# Substitutions in a nanobody against a phage tail protein

The target is a phage tail protein from Enterobacterales, possibly a single domain of it: MVIKKVDLGEGANWVMLPGGMIIQRVYLGFPVGTNVRHITFPRSFTTTNYSISINWNDIGTVTTETQSPANVAVVHQTKSLTGASIWQAGPGGFNVDIIAVGY

The starting binder is a nanobody, numbered like the target in simple sequence order: QVQLQESGGGLVQAGGSLRLSCAASGNTSSIYAMGWYRQAPGKEREFVAAISKNGSTDYADSVKGRFTISRDNAKNTVYLQMNSLKPEDTAVYYCASIDIGYWGQGTQVTVSS

Predicted complex (target, then binder):
């Protein structure tokens, strides 16, 4: 397979792959009682057709790892080139690692 | 099923203030989070502010320090106090029930220089 020479871009939390696909990461907290946060991407996508993967990180000063994580969902109607809103129904008090991939 | 109705938009000079309201009706006990989003002509809809069930808030960087979201759970109403308005704030402002995806019809805010 021959990889074309392209002008690759990068920043502290994003990288552009050959062909223009961008991988970005975001870290956000859901403080206790927080149901909604807004993701602001390090770099704008060129379409809203990107994918977001969200995973719980460790919660603050936790003495156990047995708390059941609530799902955190993307609100599709809020997706923009610069960000998206995410929400969860649980009590909060956790952080999330976010990976977004697209153009 | 939930219905959302925005009000309080209008024409205001730069530096002025407006307060938007979003009244929710229907099965409002299922609402966890409410938000304000705005769309200017020729631009995509963008996030402005959101408020969680317990009152915790999140804001777009462009409005921090100028806008305040609040809620009155007894009235099932969410407010957006907009101070120090700029022409760049001109947009249709939409209220949303973020958790279940209901949207209001929008209210126009126009900030003249």
């Amino acid at each position: 397979m021959v990889i074309k020479k392209v002008d690759l871009g990068e920043g502290a939390n994003w990288v552009m792959l050959p062909g223009g696909m961008i991988i970005q990461r975001v870290y956000l907290g859901f403080p206790v009682g927080t149901n909604v946060r807004h993701i602001t991407f390090p770099r704008s996508f060129t379409t809203t057709n990107y994918s977001i993967s969200i995973n719980w990180n460790d919660i603050g000063t936790v003495t156990t790892e047995t708390q059941s994580p609530a799902n955190v969902a993307v609100v599709h109607q809020t997706k923009s080139l610069t960000g998206a809103s995410i929400w969860q129904a649980g009590p909060g008090g956790f952080n999330v690692d976010i990976i977004a991939v697209g153009y | 099923q939930v219905q959302l109705q925005e009000s309080g938009g209008g024409l205001v000079q730069a530096g002025g203030s407006l307060r938007l309201s979003c009244a929710a009706s229907g099965n409002t006990s299922s609402i966890y989070a409410m938000g304000w989003y705005r769309q200017a002509p020729g631009k995509e809809r963008e996030f402005v502010a959101a408020i969680s069930k317990n009152g915790s808030t999140d804001y777009a960087d462009s409005v921090k320090g100028r806008f305040t979201i609040s809620r009155d759970n007894a009235k099932n109403t969410v407010y957006l106090q907009m101070n120090s308005l700029k022409p760049e704030d001109t947009a249709v402002y939409y209220c949303a029930s973020i958790d279940i995806g209901y949207w209001g019809q929008g209210t126009q805010v126009t900030v003249s220089s």

All structures and binding effects here come from computation, with no measurement behind them.

1. What happens with threonine in place of Ser52 and arginine in place of Asp58, both in the binder's CDR2 loop? Ser52 touches the target's Thr34 and Asn35 and hydrogen-bonds to the backbone of its Asn35 and Val36. Asp58 forms a salt bridge with target Arg37 and a hydrogen bond to the backbone of target His38. Computed binding goes down sharply, and the starting design stays. The variant has no reliable placement on the target. Repulsion between two arginines is plausible, but either substitution could be responsible.

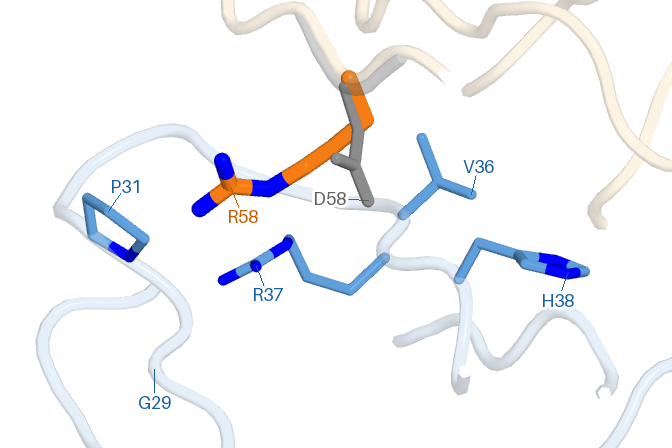
Arginine in place of Asp58, overlaid on the earlier design's pose near target Val36, Arg37 and His38, with the old side chain gray, the new one orange and target residues blue. Each close-up shows one of several predicted models, with close polar atoms joined by dashes; some don't hold up in repeat predictions, and the text doesn't count them.

2. What does valine in place of the binder's Asp58 do alone? The aspartate meets Arg37 and His38 on a strand of the target. Computed binding goes far down, with no dependable pose, and the substitution is dropped. Valine has neither a negative charge nor a side-chain hydrogen-bond acceptor, which suggests that those polar links matter.

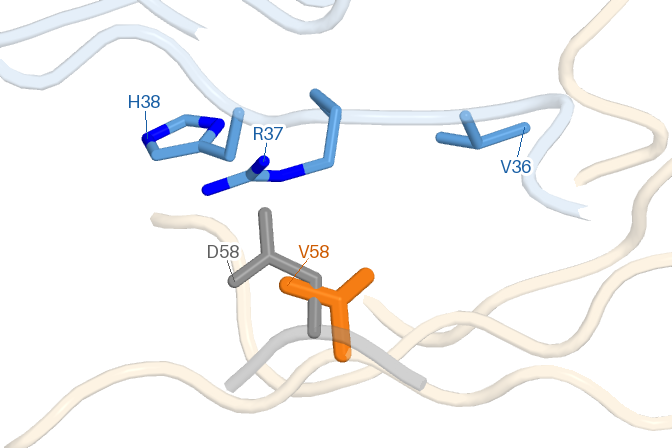
Valine in place of Asp58, with target Val36, Arg37 and His38.

3. How does the binder fare with arginine in place of Ile100? This CDR3 isoleucine makes no lasting contact with the target. Computed binding goes up, and Arg100 is carried forward in the best design so far. The arginine makes no lasting contact either, so the contacts do not explain the gain.

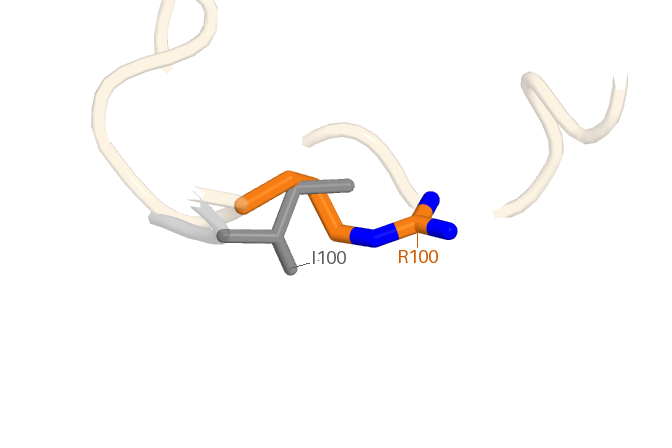
Arginine in place of Ile100, with no target residue near enough to be drawn.

4. What comes of threonine in place of Ser52 together with valine in place of Ile98? The binder's Ser52 bonds to the target's backbone, while its Ile98, in CDR3, rests against target Val36 and Val75. Computed binding goes down steeply, and neither substitution is kept. The pose becomes uncertain. Threonine's extra methyl group may crowd the backbone, or the shorter valine may leave a hydrophobic gap.

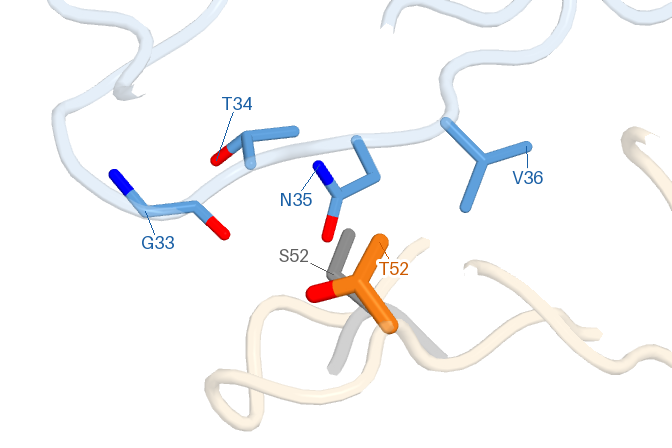
Threonine in place of Ser52, overlaid on the earlier design's pose beside target Thr34, Asn35 and Val36.

5. What about glutamate in place of Tyr32, with threonine in place of Asp58? The binder's Tyr32, in CDR1, lies against target Asn35, Trp87 and Ala89, and its Asp58 pairs with target Arg37. The pair sends computed binding far down and is discarded. No trustworthy arrangement emerges. An aromatic contact and a salt bridge are removed at once, so their separate costs are unknown.

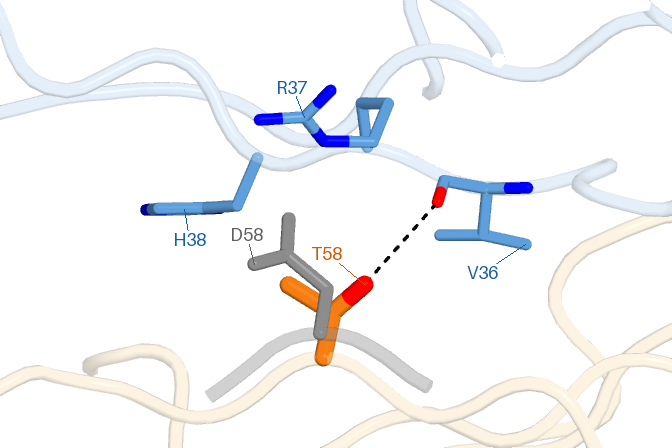
Threonine in place of Asp58, with target Val36, Arg37 and His38.

6. And if glutamate in place of Tyr32 comes with glycine in place of Ala50? The binder's tyrosine covers target Asn35, Trp87 and Ala89, and its CDR2 alanine touches target Val36. Computed binding goes down heavily, so the best design so far stands. The variant cannot be placed with confidence. Both substitutions remove nonpolar surface, and glutamate probably suits a tryptophan neighbor poorly, though neither is tested alone.

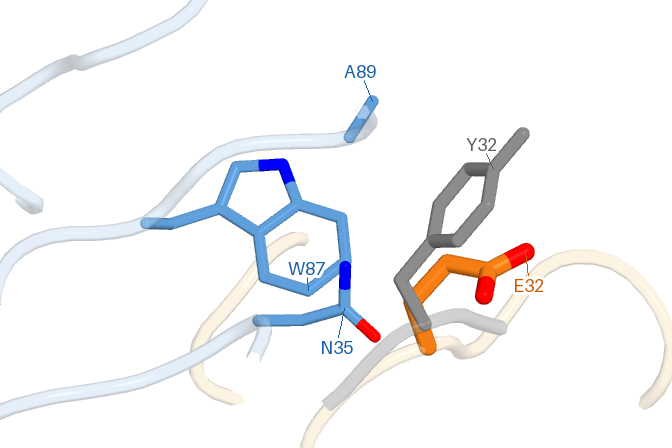
Glutamate in place of Tyr32, with target Asn35, Trp87 and Ala89.

7. What is the effect of arginine in place of Lys53? This CDR2 residue uses its backbone to hydrogen-bond to target Asn35. Computed binding stays about level, and the lysine is retained. Arginine makes the same bond. A backbone contact probably depends little on which long, positive side chain is attached.

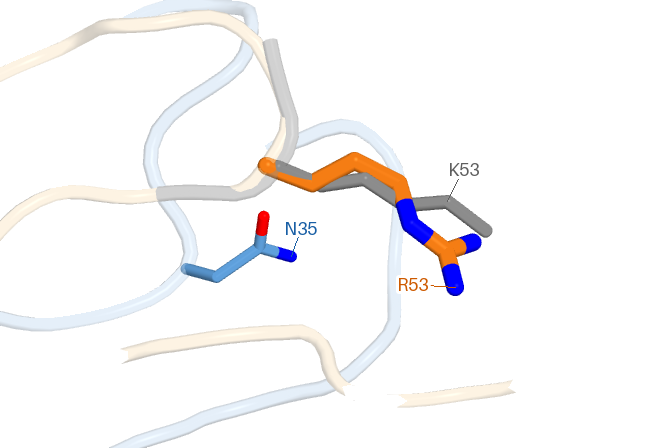
Arginine in place of Lys53, with target Asn35.

8. How does phenylalanine in place of Asp99 work out? The binder's aspartate, in CDR3, sits against target Trp87. Computed binding goes down, and Asp99 stays. Phenylalanine touches the same tryptophan, so the contacts alone do not account for the loss. Aspartate's smaller size or its polarity may suit the loop better, and an aromatic neighbor is no guarantee that another ring will help.

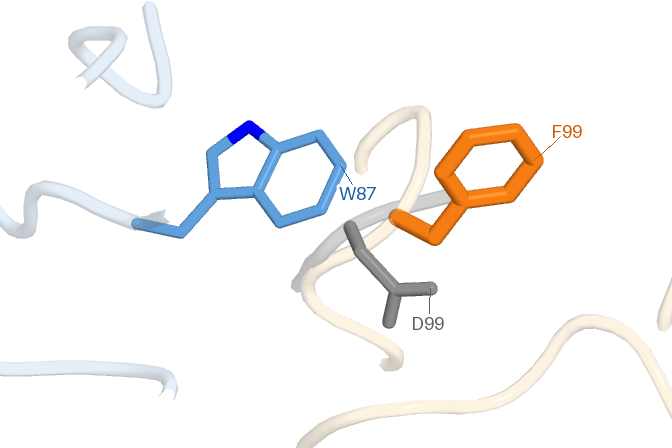
Phenylalanine in place of Asp99, with target Trp87.

9. What follows from phenylalanine in place of Tyr32 and proline in place of Ile98? The binder's tyrosine touches target Asn35, Trp87 and Ala89, and its isoleucine spans target Val36 and Val75. Computed binding goes down by a wide margin, and both are set aside. Phe32 keeps Asn35 and Ala89 but loses Trp87, while Pro98 reaches only Val75. The lost tryptophan contact may matter, as may proline's constraint on the CDR3 backbone, but this step cannot separate them.

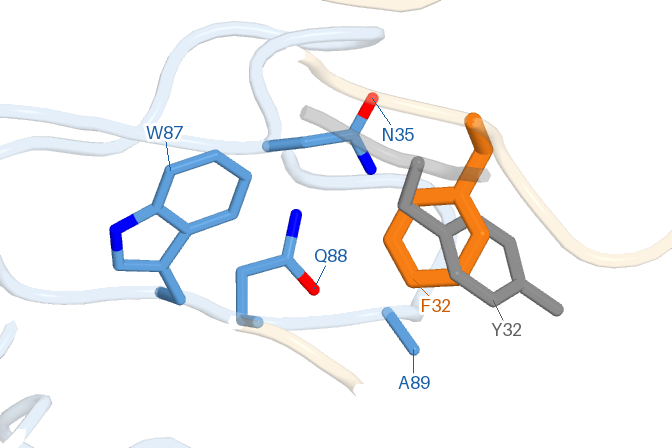
Phenylalanine in place of Tyr32, with target Asn35, Trp87, Gln88 and Ala89.

10. What happens with threonine in place of Ala50 and valine in place of Asp58? The binder's alanine touches target Val36, and its aspartate links to target Arg37 and His38. Computed binding goes a long way down, and the pair is not kept. Thr50 still meets Val36, but Val58 only grazes Val36 and Arg37. Elsewhere, the binder's Tyr32 loses target Trp87 and its Ser56 loses target Thr34, while its Asn54 gains a hydrogen bond to the backbone of target Gly33. Since Val58 alone is costly in step 2, the missing polar links are a likely cause.

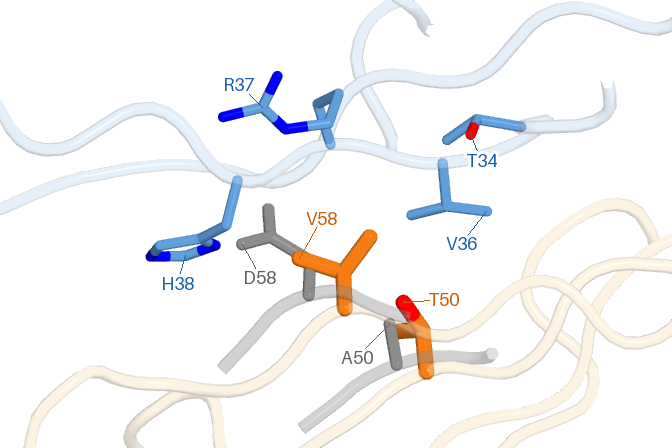
Valine in place of Asp58 and threonine in place of Ala50, with target Thr34, Val36, Arg37 and His38.

11. What does glutamate in place of Gly101 do? The binder's CDR3 glycine just brushes Gln77, in a helix of the target. Computed binding is essentially unchanged, and the glycine remains. Glu101 touches target Val75 and Gln77 and hydrogen-bonds to the Gln77 backbone, and the binder's Trp103 gains a hydrogen bond to Gln77 too. The cost of drawing a charged group out of water may offset these added contacts.

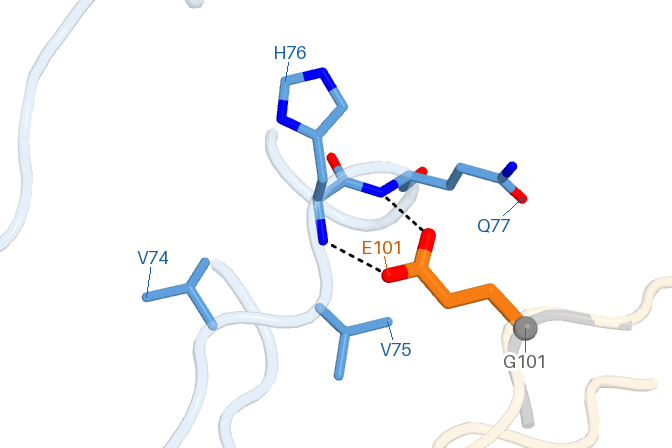
Glutamate in place of Gly101, with target Val74, Val75, His76 and Gln77.

12. How does the design respond to glutamate in place of Asn54? This CDR2 asparagine lies against Gly33 in a loop of the target. Computed binding goes down sharply, and Asn54 is retained. No credible pose is found. A longer, charged side chain may fit poorly so near the target's backbone, or it may disturb the binder's own CDR2 turn.

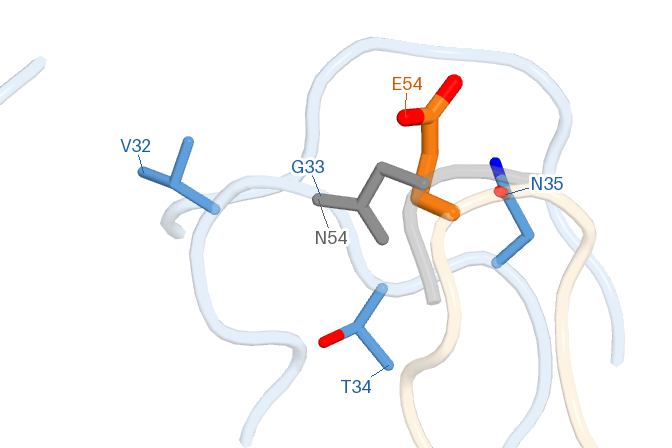
Glutamate in place of Asn54, with target Val32, Gly33, Thr34 and Asn35.

13. What about leucine in place of Asp58, with threonine in place of Asp99? The first of these binder aspartates engages target Arg37 and His38, and the second touches target Trp87. Down goes computed binding, by a large amount, and both aspartates stay. The binder's position is left in doubt. Leucine is close to aspartate in shape but cannot form a salt bridge, which fits the other losses at position 58, although Thr99 may contribute.

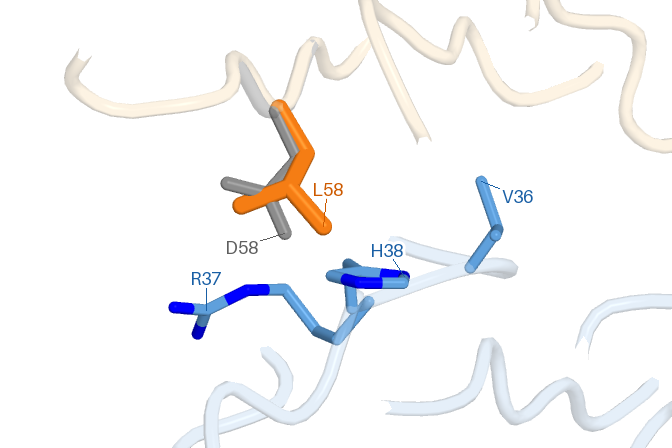
Leucine in place of Asp58, overlaid on the earlier design's pose near target Val36, Arg37 and His38.

14. What comes of tryptophan in place of Ala50? The binder's alanine meets target Val36 with a single methyl group. Computed binding goes far down, and the substitution is discarded. The complex has no well-defined arrangement. The large double ring probably needs more room than the space beside Val36 offers.

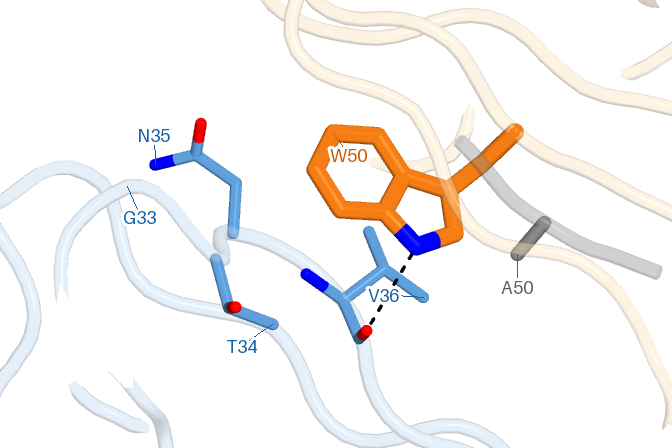
Tryptophan in place of Ala50, with target Gly33, Thr34, Asn35 and Val36.

15. How do leucine in place of Tyr32 and phenylalanine in place of Ser52 act together? The binder's tyrosine contacts target Asn35, Trp87 and Ala89, and its serine bonds to the backbone of target Asn35 and Val36. Computed binding goes down steeply, leaving the best design so far as it is. The predicted placement is unreliable. Leucine may cover less of the target than tyrosine, and phenylalanine brings bulk with no hydroxyl group, so either could be the cause.

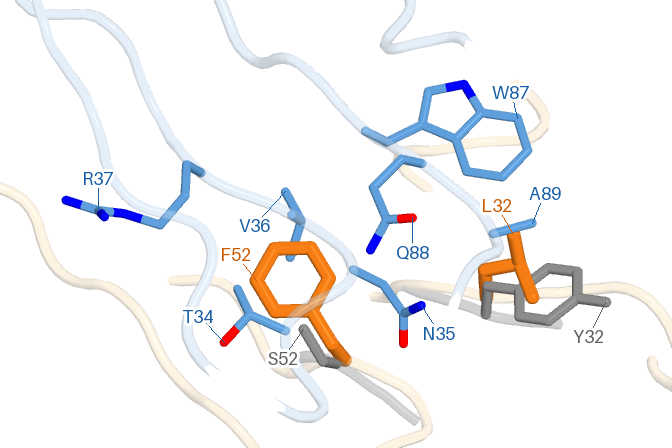
Phenylalanine in place of Ser52 and leucine in place of Tyr32, overlaid on the earlier design's pose near target Asn35, Val36, Trp87 and Ala89.

16. What does leucine in place of Ser52 do by itself? The binder's serine nestles against target Thr34 and Asn35, hydrogen-bonding to the backbone at Asn35 and Val36. This one substitution takes computed binding far down and is dropped. There is no convincing pose. The site appears to need a very small polar side chain, a reading that also fits the pairs containing threonine or phenylalanine here.

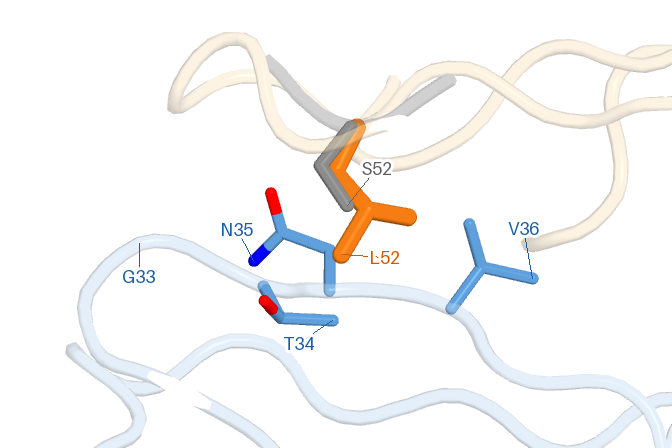
Leucine in place of Ser52, overlaid on the earlier design's pose beside target Gly33, Thr34, Asn35 and Val36.

17. What follows from valine in place of both Tyr32 and Ala33? In the binder's CDR1, the tyrosine reaches target Asn35, Trp87 and Ala89, and the alanine touches target Val36. Computed binding goes down greatly, and neither valine is kept. The variant settles into no clear position. Val32 may be too short to replace the ring, or Val33 too wide for its space.

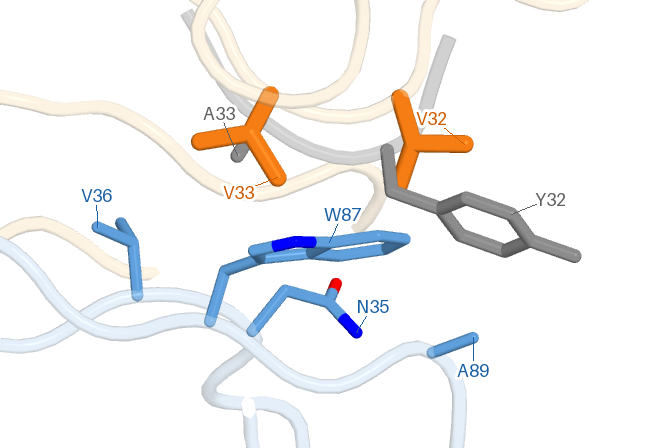
Valine in place of Tyr32 and of Ala33, with target Asn35, Val36, Trp87 and Ala89.

18. What happens with valine in place of Ala50 and leucine in place of Ile98? Both binder residues touch target Val36, and the isoleucine also touches target Val75. Computed binding goes up, and both substitutions join Arg100 in the best design so far. Val50 rests on Val36, while Leu98 keeps only Val75. The binder's Asn54 gains a hydrogen bond to the backbone of target Gly33, and its Ser56 no longer nestles against target Thr34 but still hydrogen-bonds to it. Valine may fill the space by Val36 more fully as leucine moves off it, but the gain belongs to the pair.

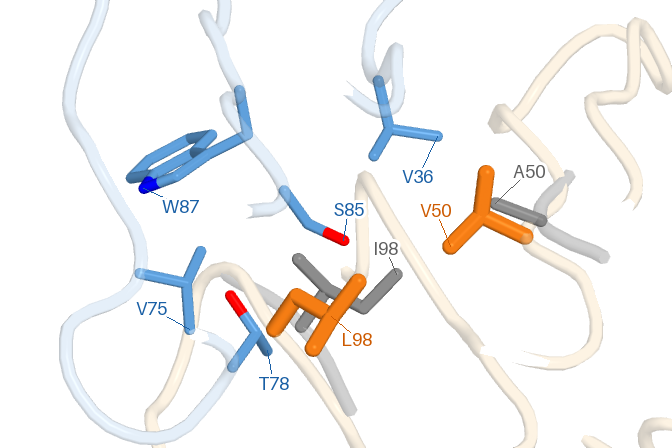
Leucine in place of Ile98 and valine in place of Ala50, with target Val36, Val75, Thr78, Ser85 and Trp87.

19. How does the binder fare with lysine in place of Tyr32 and arginine in place of Ser52? Its tyrosine lies on target Asn35, Trp87 and Ala89, and its serine bonds to the backbone of target Asn35 and Val36. Computed binding goes down sharply, and the pair is not carried forward. No pose can be trusted. Long, positive side chains probably replace neither a flat ring nor a compact hydroxyl group well, and target Arg37 nearby may repel them.

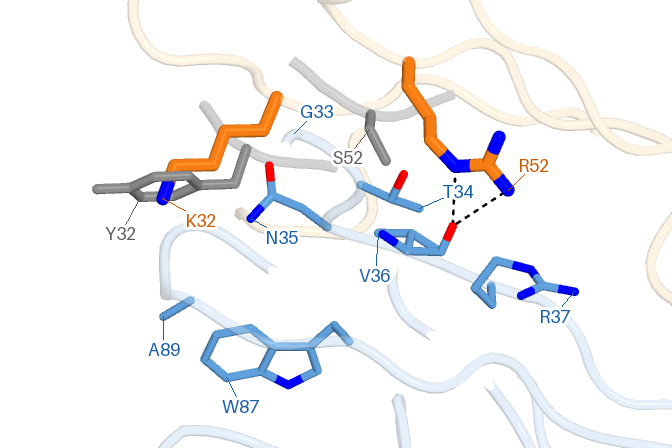
Arginine in place of Ser52 and lysine in place of Tyr32, with target Asn35, Val36, Arg37 and Trp87.

The best design overall comes from step 18 and carries Val50, Leu98 and Arg100. Its computed binding is far above that of the starting design, and its interface is predicted with moderate confidence.

Its sequence is: QVQLQESGGGLVQAGGSLRLSCAASGNTSSIYAMGWYRQAPGKEREFVAVISKNGSTDYADSVKGRFTISRDNAKNTVYLQMNSLKPEDTAVYYCASLDRGYWGQGTQVTVSS

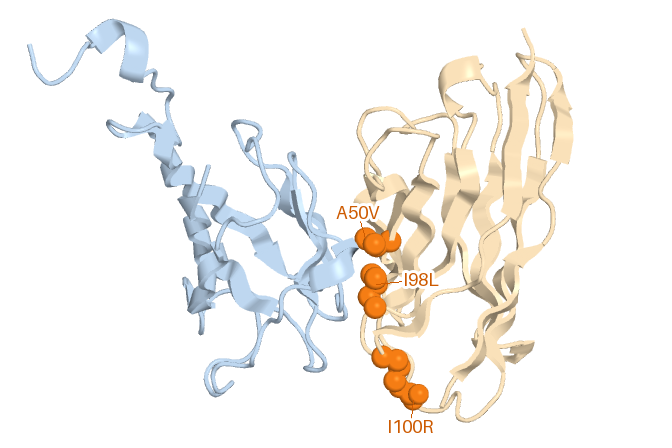
The whole final complex, with the target pale blue, the binder pale orange and the side chains that differ from the start as orange spheres.

What does this target want from a binder? The predictions favor a close polar fit between CDR2 and the target's stretch from Gly33 to His38. That means a small hydrogen-bonding serine at binder position 52, asparagine at 54 beside target Gly33, and a negative aspartate at 58 facing target Arg37. A single substitution at each of these positions sends computed binding far down.

Around the target's Val36 and Val75, the predictions favor moderately sized nonpolar side chains, with binder Val50 and Leu98 supported as a pair. Near the target's Trp87 they favor keeping binder Asp99 and Tyr32, although the tyrosine is only ever replaced alongside another residue. Arginine is favored over isoleucine at binder position 100, for reasons the contacts do not reveal.

The binder's framework also carries part of the modelled interface. Tyr37 meets target Thr78 and Ser85, Glu44 meets target Ser80 and Leu81, Phe47 meets target His38, and Trp103 meets target Gln77 and Thr78. No step tests alternatives at these positions.

The predictions argue against enlarging Ser52, removing the charge of Asp58, and placing tryptophan at position 50, glutamate at 54 or phenylalanine at 99. Arginine at 53 and glutamate at 101 are tolerated but bring no computed gain, even where they add contacts.